User: The target is a DUF2750 domain-containing protein from Gammaproteobacteria.

Target sequence: MSVEIIGDREFITSVQGQDGVWVLMAGQSLYALPAEGGRALPVWSSAEKAEVFAENLNQRGLSPVFVPMSNFLGADWLGSSSLQIVDVLASPRYGQESLTYTADELRAKLKT

Starting nanobody, numbered sequentially along the chain: EVQLVESGGGLVQAGGSLRLSCVASGITVESTAMAWYRQPPGNERDWVATILLGYIKYADSVKGRFTVSRDNAKNTLYLQMNSLEPEDTATYYCWDNANKIWGQGTLVTVSS

Computed backbone of the complex, before any changes:
Amino acid sequence: MSVEIIGDREFITSVQGQDGVWVLMAGQSLYALPAEGGRALPVWSSAEKAEVFAENLNQRGLSPVFVPMSNFLGADWLGSSSLQIVDVLASPRYGQESLTYTADELRAKLKT
Amino acid sequence: EVQLVESGGGLVQAGGSLRLSCVASGITVESTAMAWYRQPPGNERDWVATILLGYIKYADSVKGRFTVSRDNAKNTLYLQMNSLEPEDTATYYCWDNANKIWGQGTLVTVSS
Repeated sequence: MSVEIIGDREFITSVQGQDGVWVLMAGQSLYALPAEGGRALPVWSSAEKAEVFAENLNQRGLSPVFVPMSNFLGADWLGSSSLQIVDVLASPRYGQESLTYTADELRAKLKT
Repeated sequence: EVQLVESGGGLVQAGGSLRLSCVASGITVESTAMAWYRQPPGNERDWVATILLGYIKYADSVKGRFTVSRDNAKNTLYLQMNSLEPEDTATYYCWDNANKIWGQGTLVTVSS
């Protein structure tokens, strides 16, 4: 049993149920954060959660975009050498600590 | 117009402490993804820490010694640096991830 932190089981179940995750994009620019060795990617279990988060950001033009699970787990996203995603923030919310996975941890959890 | 002004750098003995400030205008620090970077003499800029709302992450080389915080009333980001080592010598920069804006930097020199 993986460590249960705020929203862990709920997030995994939700994204598996809809077979994908939501990200934020400004046009073709992916919303991501600086991290060691790459980027930290926030993802959400629903478009509504992503949109609420974006409304609290001091950054314009962000819209939720759905990424199917097969793409997310593959070479276009988590496996992408150009995106260099090292961490994933699971459904972060304004004013709350975020549940974070390494890209490898999340990939392992979602394949089950 | 976004401006970031770092201050608080100086000369400090190894084992000492220093607090850097980054005063922002044109953005709201609380709701903007911000980061600290440092550039050792003759080297590239290295990522130090990222902060967005409740998410904070540190480079392995500074984890446990450096702390990022902010004062929303003063629209200021801080980097508290403890147990400083000579390899922490660098110009430290504040980064606005939304607008891709650097501050002017503040020099920290750690003498052995």

Advisor: All structures and binding effects discussed here are computed, not measured.

User: Is binding gained or reduced with Y58K?

Advisor: Neither; it's predicted to be unchanged. The binder's Tyr58, in CDR2, only grazes the target's Glu36, and lysine does the same. The positive charge forms no salt bridge, and the starting design remains the current lead.

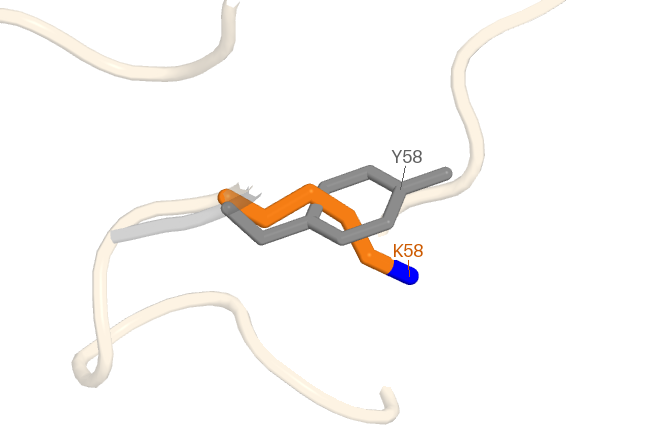
Y58K, with the old side chain gray and the new one orange; target residues would be blue, but none is close enough to draw. Here and below, any dashes link polar atoms that lie close in one sampled model; a bond that most other predictions lack is treated as absent in the text.

User: Is N97S bad news for binding?

Advisor: Yes, predicted binding suffers. The binder's Asn97, in CDR3, hydrogen-bonds to the backbone of the target's Ala32 and rests against its Pro34. Serine, probably too short, merely brushes that loop. Contacts elsewhere are reshuffled, with gains and losses, and Asn97 stays.

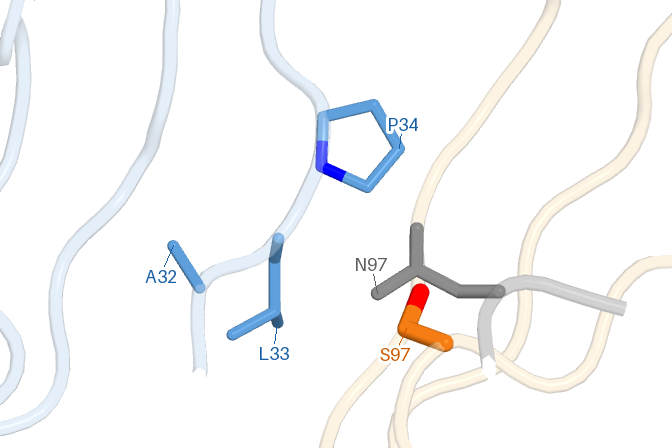
N97S beside the target's Ala32, Leu33 and Pro34.

User: Verdict on G54M?

Advisor: Beneficial, by prediction. The binder's Gly54, in CDR2, has no side chain and hardly reaches the target's Gln96 and Glu97. Methionine lies against the target's Gly95 and Gln96, so its long, flexible side chain seems to cover loop surface that was going unused. This variant becomes the current lead.

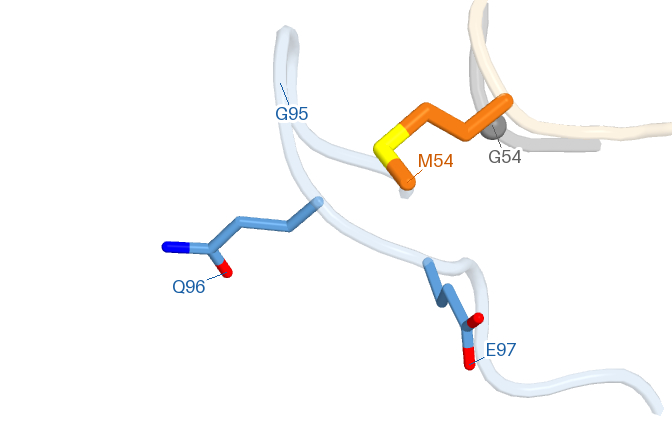
G54M beside the target's Gly95, Gln96 and Glu97.

User: Where does the S31A+T50A variant land relative to the current lead?

Advisor: Far below it in predicted binding. The binder's Ser31, in CDR1, sits against the target's Leu57 and shares a backbone-to-backbone hydrogen bond with its Asn58. The binder's Thr50, in CDR2, touches the target's Pro34 and hydrogen-bonds to its backbone. With both hydroxyls gone, the binder can't be placed reliably. Losing the Thr50 bond is a plausible cause, but neither substitution can be blamed individually.

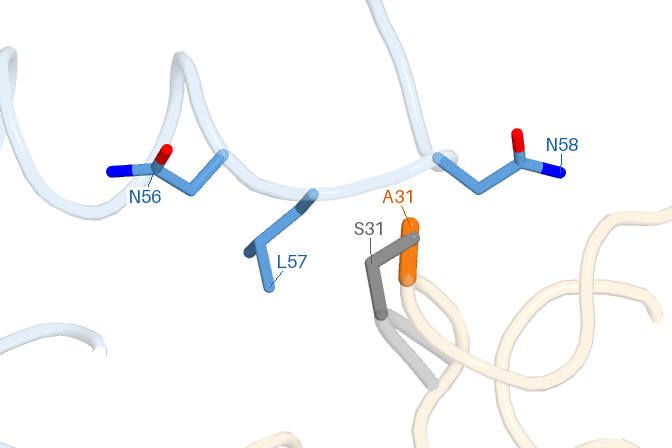
The S31A substitution with the target's Asn56, Leu57 and Asn58.

User: Suppose L53P were introduced. What would happen to binding?

Advisor: It would probably weaken sharply. The binder's Leu53, in CDR2, nestles against the target's Phe53 and Tyr94; proline keeps only Tyr94. The binder's Glu30 also loses its hydrogen bond to Tyr94, and its Ser31 and Leu52 lose contact with the target's Leu57 and Leu33, respectively. Proline restricts the backbone and lacks an amide hydrogen, so it may distort the loop.

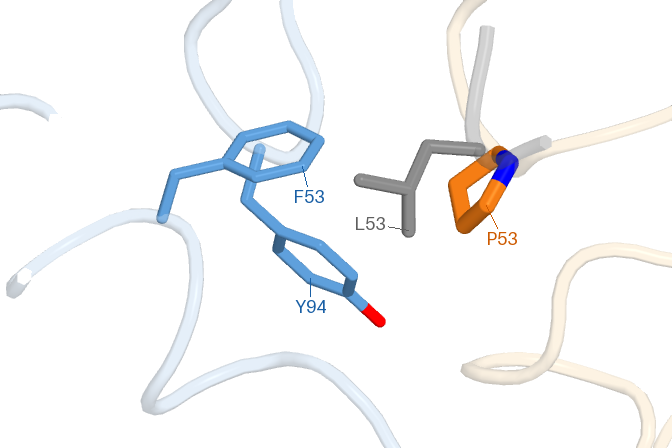
L53P beside the target's Phe53 and Tyr94.

User: Does A35P raise or lower binding?

Advisor: It lowers predicted binding a great deal. The binder's Ala35, at the end of CDR1, touches the target's Pro34. The new proline does too, but the binder's Thr50 and Asn97 no longer pack there. Proline likely disturbs the strand that supports these neighbors.

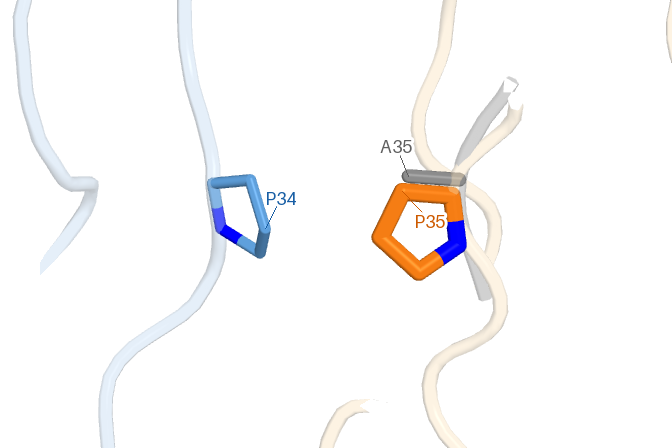
A35P beside the target's Pro34.

User: Does I27A spell trouble?

Advisor: Yes, binding is expected to drop. Isoleucine and alanine at this CDR1 position both make only glancing contact with the target's Asn58, so the contacts don't explain it. Isoleucine may help hold the binder's own loop in shape.

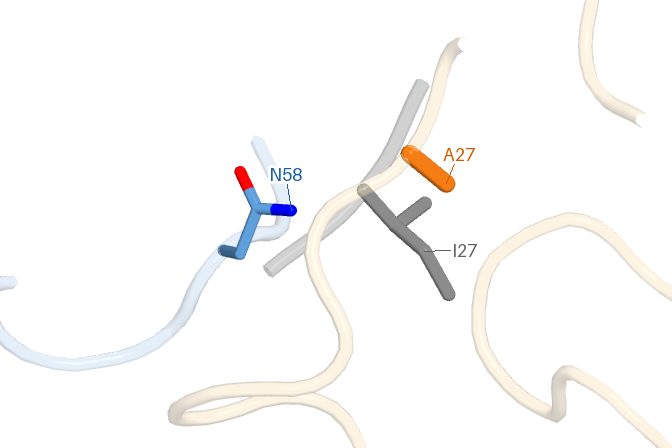
I27A near the target's Asn58.

User: What's the verdict on S31T?

Advisor: Neutral in the predictions. Like serine, threonine meets the target's Leu57 and keeps the backbone hydrogen bond with its Asn58. It also touches the target's Asn56, to no evident benefit, so the current lead keeps Ser31.

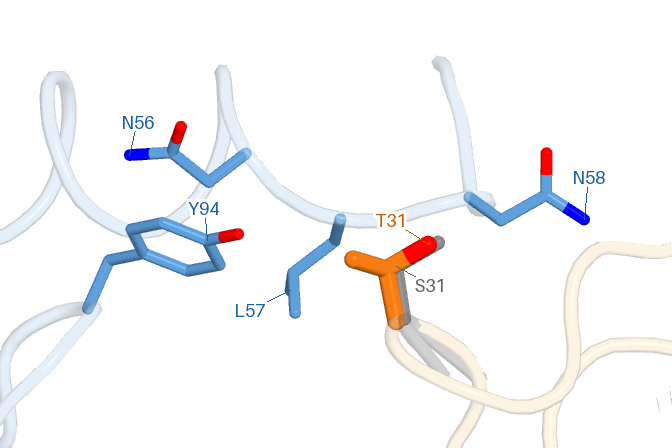
S31T with the target's Asn56, Leu57, Asn58 and Tyr94.

User: Where does A98V land against the current lead?

Advisor: Far below it, as modelled. The binder's Ala98, in CDR3, leans on the target's Gln59, and so does valine, leaving no lost contact to account for the fall. Valine branches right next to the backbone, which might fit this short loop poorly.

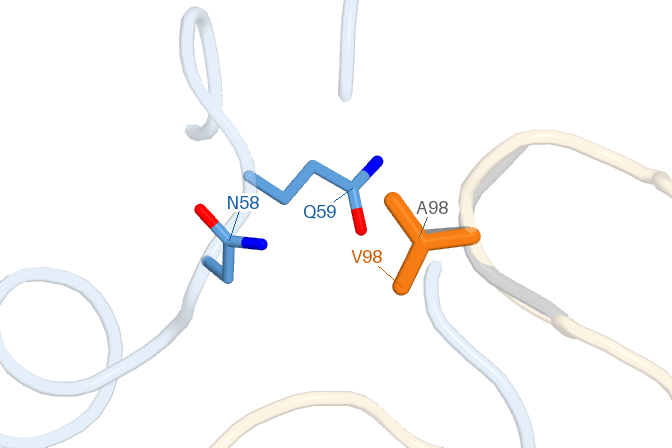
A98V beside the target's Asn58 and Gln59.

User: Suppose the binder carried Y58L. What then?

Advisor: Probably little change in binding. Tyrosine's faint contact with the target's Glu36 disappears, and leucine finds no lasting partner. The aromatic ring appears to contribute little, and the current lead stands.

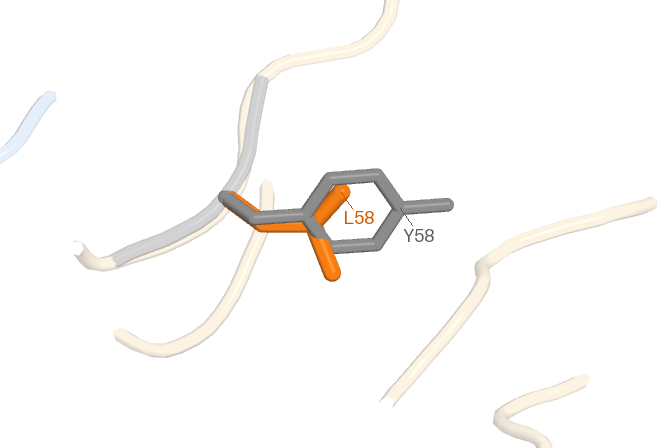
Y58L, with no target residue close enough to draw.

User: Is binding gained or reduced with Y58H?

Advisor: Neither; the prediction is about the same. Histidine also gives up the brush with the target's Glu36, while the binder's Leu52 picks up contact with the target's Leu57. Tyr58 stays, though the position tolerates charged, aliphatic and aromatic side chains, presumably because it lies at the rim.

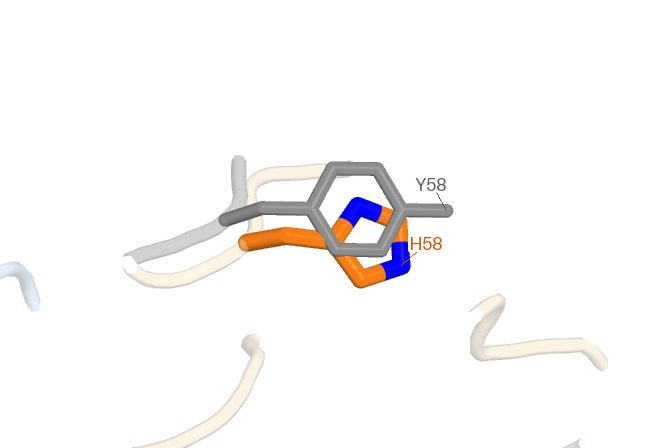
Y58H, with no target residue near enough to be shown.

User: Is Y55E+A98M bad news?

Advisor: Yes, predicted binding suffers badly. The binder's Tyr55, in CDR2, lies on the target's Leu33 and Leu89, and its Ala98 meets the target's Gln59. After both substitutions, no dependable binding arrangement emerges. A carboxylate is a poor partner for two leucines, but methionine may contribute to the loss too.

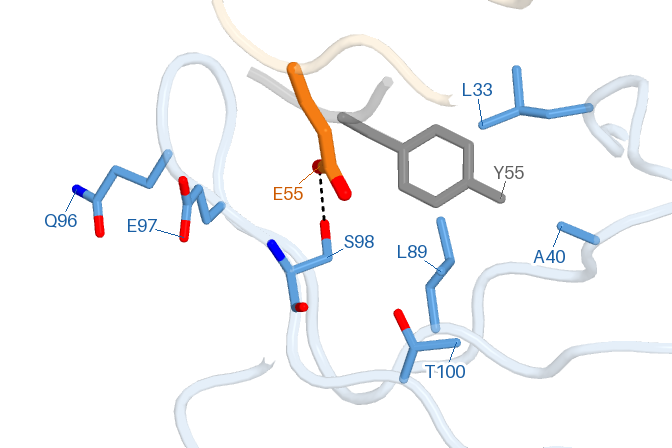
The Y55E substitution with nearby target residues, including Leu33, Leu89 and Glu97.

User: Verdict on L53N?

Advisor: Beneficial for predicted binding. Asparagine gives up leucine's contact with the target's Phe53, stays against its Tyr94, and hydrogen-bonds to the backbone of its Arg93 and Gly95. The binder's Ser31 gains a bond to the target's Asn56 backbone and contact with Asn58, while the binder's Glu30 now bonds to Tyr94 through its backbone.

The target loop's exposed backbone seems to suit a polar partner. This also suggests that proline's problem was more than losing Phe53. The current lead now carries L53N+G54M.

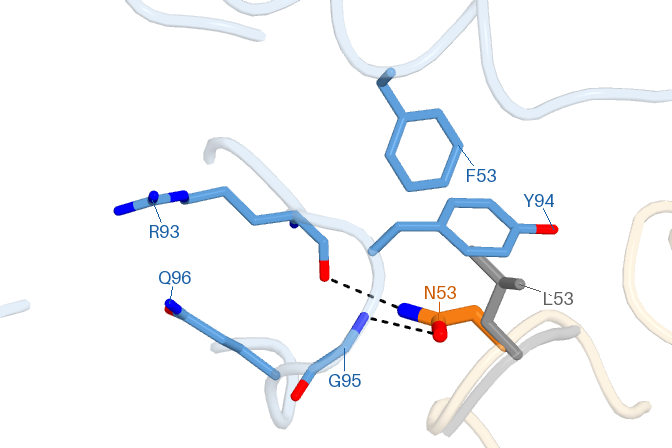
L53N with the target's Phe53, Arg93, Tyr94, Gly95 and Gln96.

User: Where does S31T land relative to this current lead?

Advisor: Below it, by prediction. The binder's Ser31 now hydrogen-bonds to the backbone of the target's Asn56. Threonine loses that bond, though it touches the target's Asn56, Leu57 and Tyr94 and keeps the backbone link to Asn58. New bonds from the binder's Thr32 and Asn53 don't compensate. The same substitution was neutral earlier, perhaps because serine had no Asn56 bond to lose then.

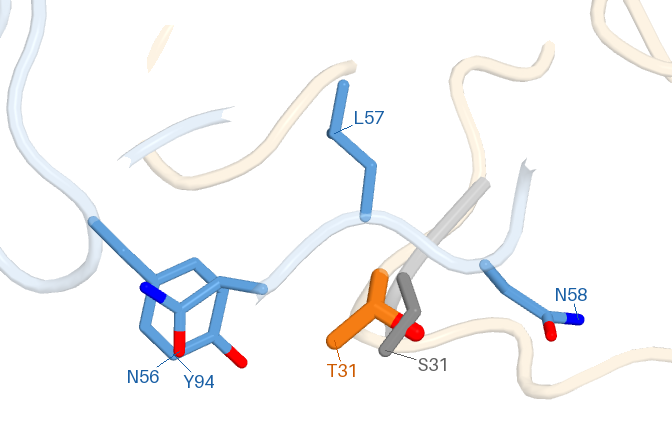
S31T in the Asn53 background, with the target's Asn56, Leu57, Asn58 and Tyr94.

User: Suppose N97D were introduced. How would binding respond?

Advisor: It would probably weaken. Aspartate keeps the contact with the target's Pro34 but loses the hydrogen bond to its Ala32 backbone, and the binder's Ser31 loses its bond to the target's Asn56. Aspartate matches asparagine in size but cannot donate a hydrogen bond. Together with the serine result, that suggests the position needs both reach and a donor.

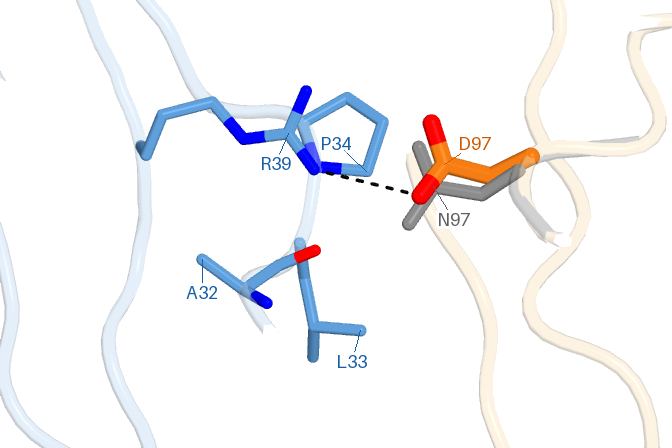
N97D with the target's Ala32, Leu33, Pro34 and Arg39.

User: Does A98Y raise or lower binding?

Advisor: It lowers it in the model. Tyrosine touches the target's Asn58 as well as Gln59, but the binder's Ser31 and Asn53 lose their bonds to the backbone of the target's Asn56 and Arg93, respectively. The ring may shift the binder slightly without adding a hydrogen bond of its own.

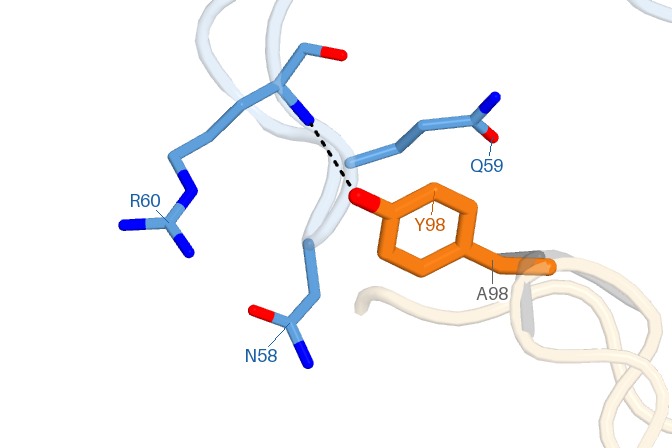
A98Y beside the target's Asn58, Gln59 and Arg60.

User: Is N53S+A98H bad news for binding?

Advisor: No, good news: predicted binding rises, and this becomes the current lead. Serine keeps asparagine's contact with the target's Tyr94 and its bond to the Gly95 backbone, but not the bond to Arg93. Where alanine met only the target's Gln59, histidine fits against its Tyr31, Leu57 and Gln59 and hydrogen-bonds to Tyr31 and the Asn58 backbone. The binder's Leu52 gains contact with Leu57, while its Ser31 loses the Asn56 bond.

Histidine's compact ring, able to donate and accept hydrogen bonds, may suit this spot where valine and tyrosine did not. Neither substitution appears alone, however, so the gain belongs to the pair.

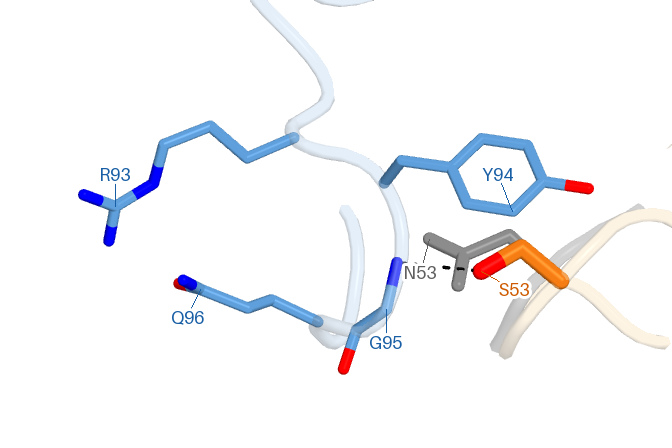
The N53S substitution with the target's Arg93, Tyr94, Gly95 and Gln96.

User: Which design is best overall?

Advisor: The one carrying L53S+G54M+A98H. Its predicted binding is far better than the starting design's, and its interface is modelled with confidence.

Final sequence: EVQLVESGGGLVQAGGSLRLSCVASGITVESTAMAWYRQPPGNERDWVATILSMYIKYADSVKGRFTVSRDNAKNTLYLQMNSLEPEDTATYYCWDNHNKIWGQGTLVTVSS

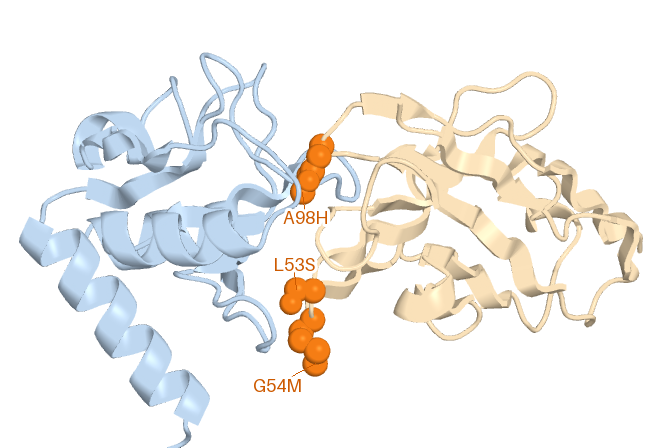
The whole final complex, with the target pale blue, the binder pale orange and the side chains that differ from the start as orange spheres.

User: What does this target want from a binder?

Advisor: The predictions favor hydrogen bonds to the target's exposed loop backbone, surrounded by close packing. For the target's Ala32 and Pro34, that means the binder's Asn97 and Thr50. For its loop around Tyr94 and Gly95, it means a small polar residue at binder position 53, asparagine or serine, with methionine at 54. Around the target's Tyr31, Leu57, Asn58 and Gln59, the favored arrangement has the binder's Ser31 and His98, the latter seen only alongside Ser53.

The binder's Leu52 and Tyr55 cover hydrophobic surface around the target's Leu33, and its framework Trp47 lies along the target's Pro34 to Glu36, though none is varied alone. Binder position 58 is permissive.

In the binder, the predictions argue against proline at 35 or 53, alanine at 27, serine or aspartate at 97, valine or tyrosine at 98, and threonine at 31 when Asn53 is present. They also strongly disfavor the pairs S31A+T50A and Y55E+A98M.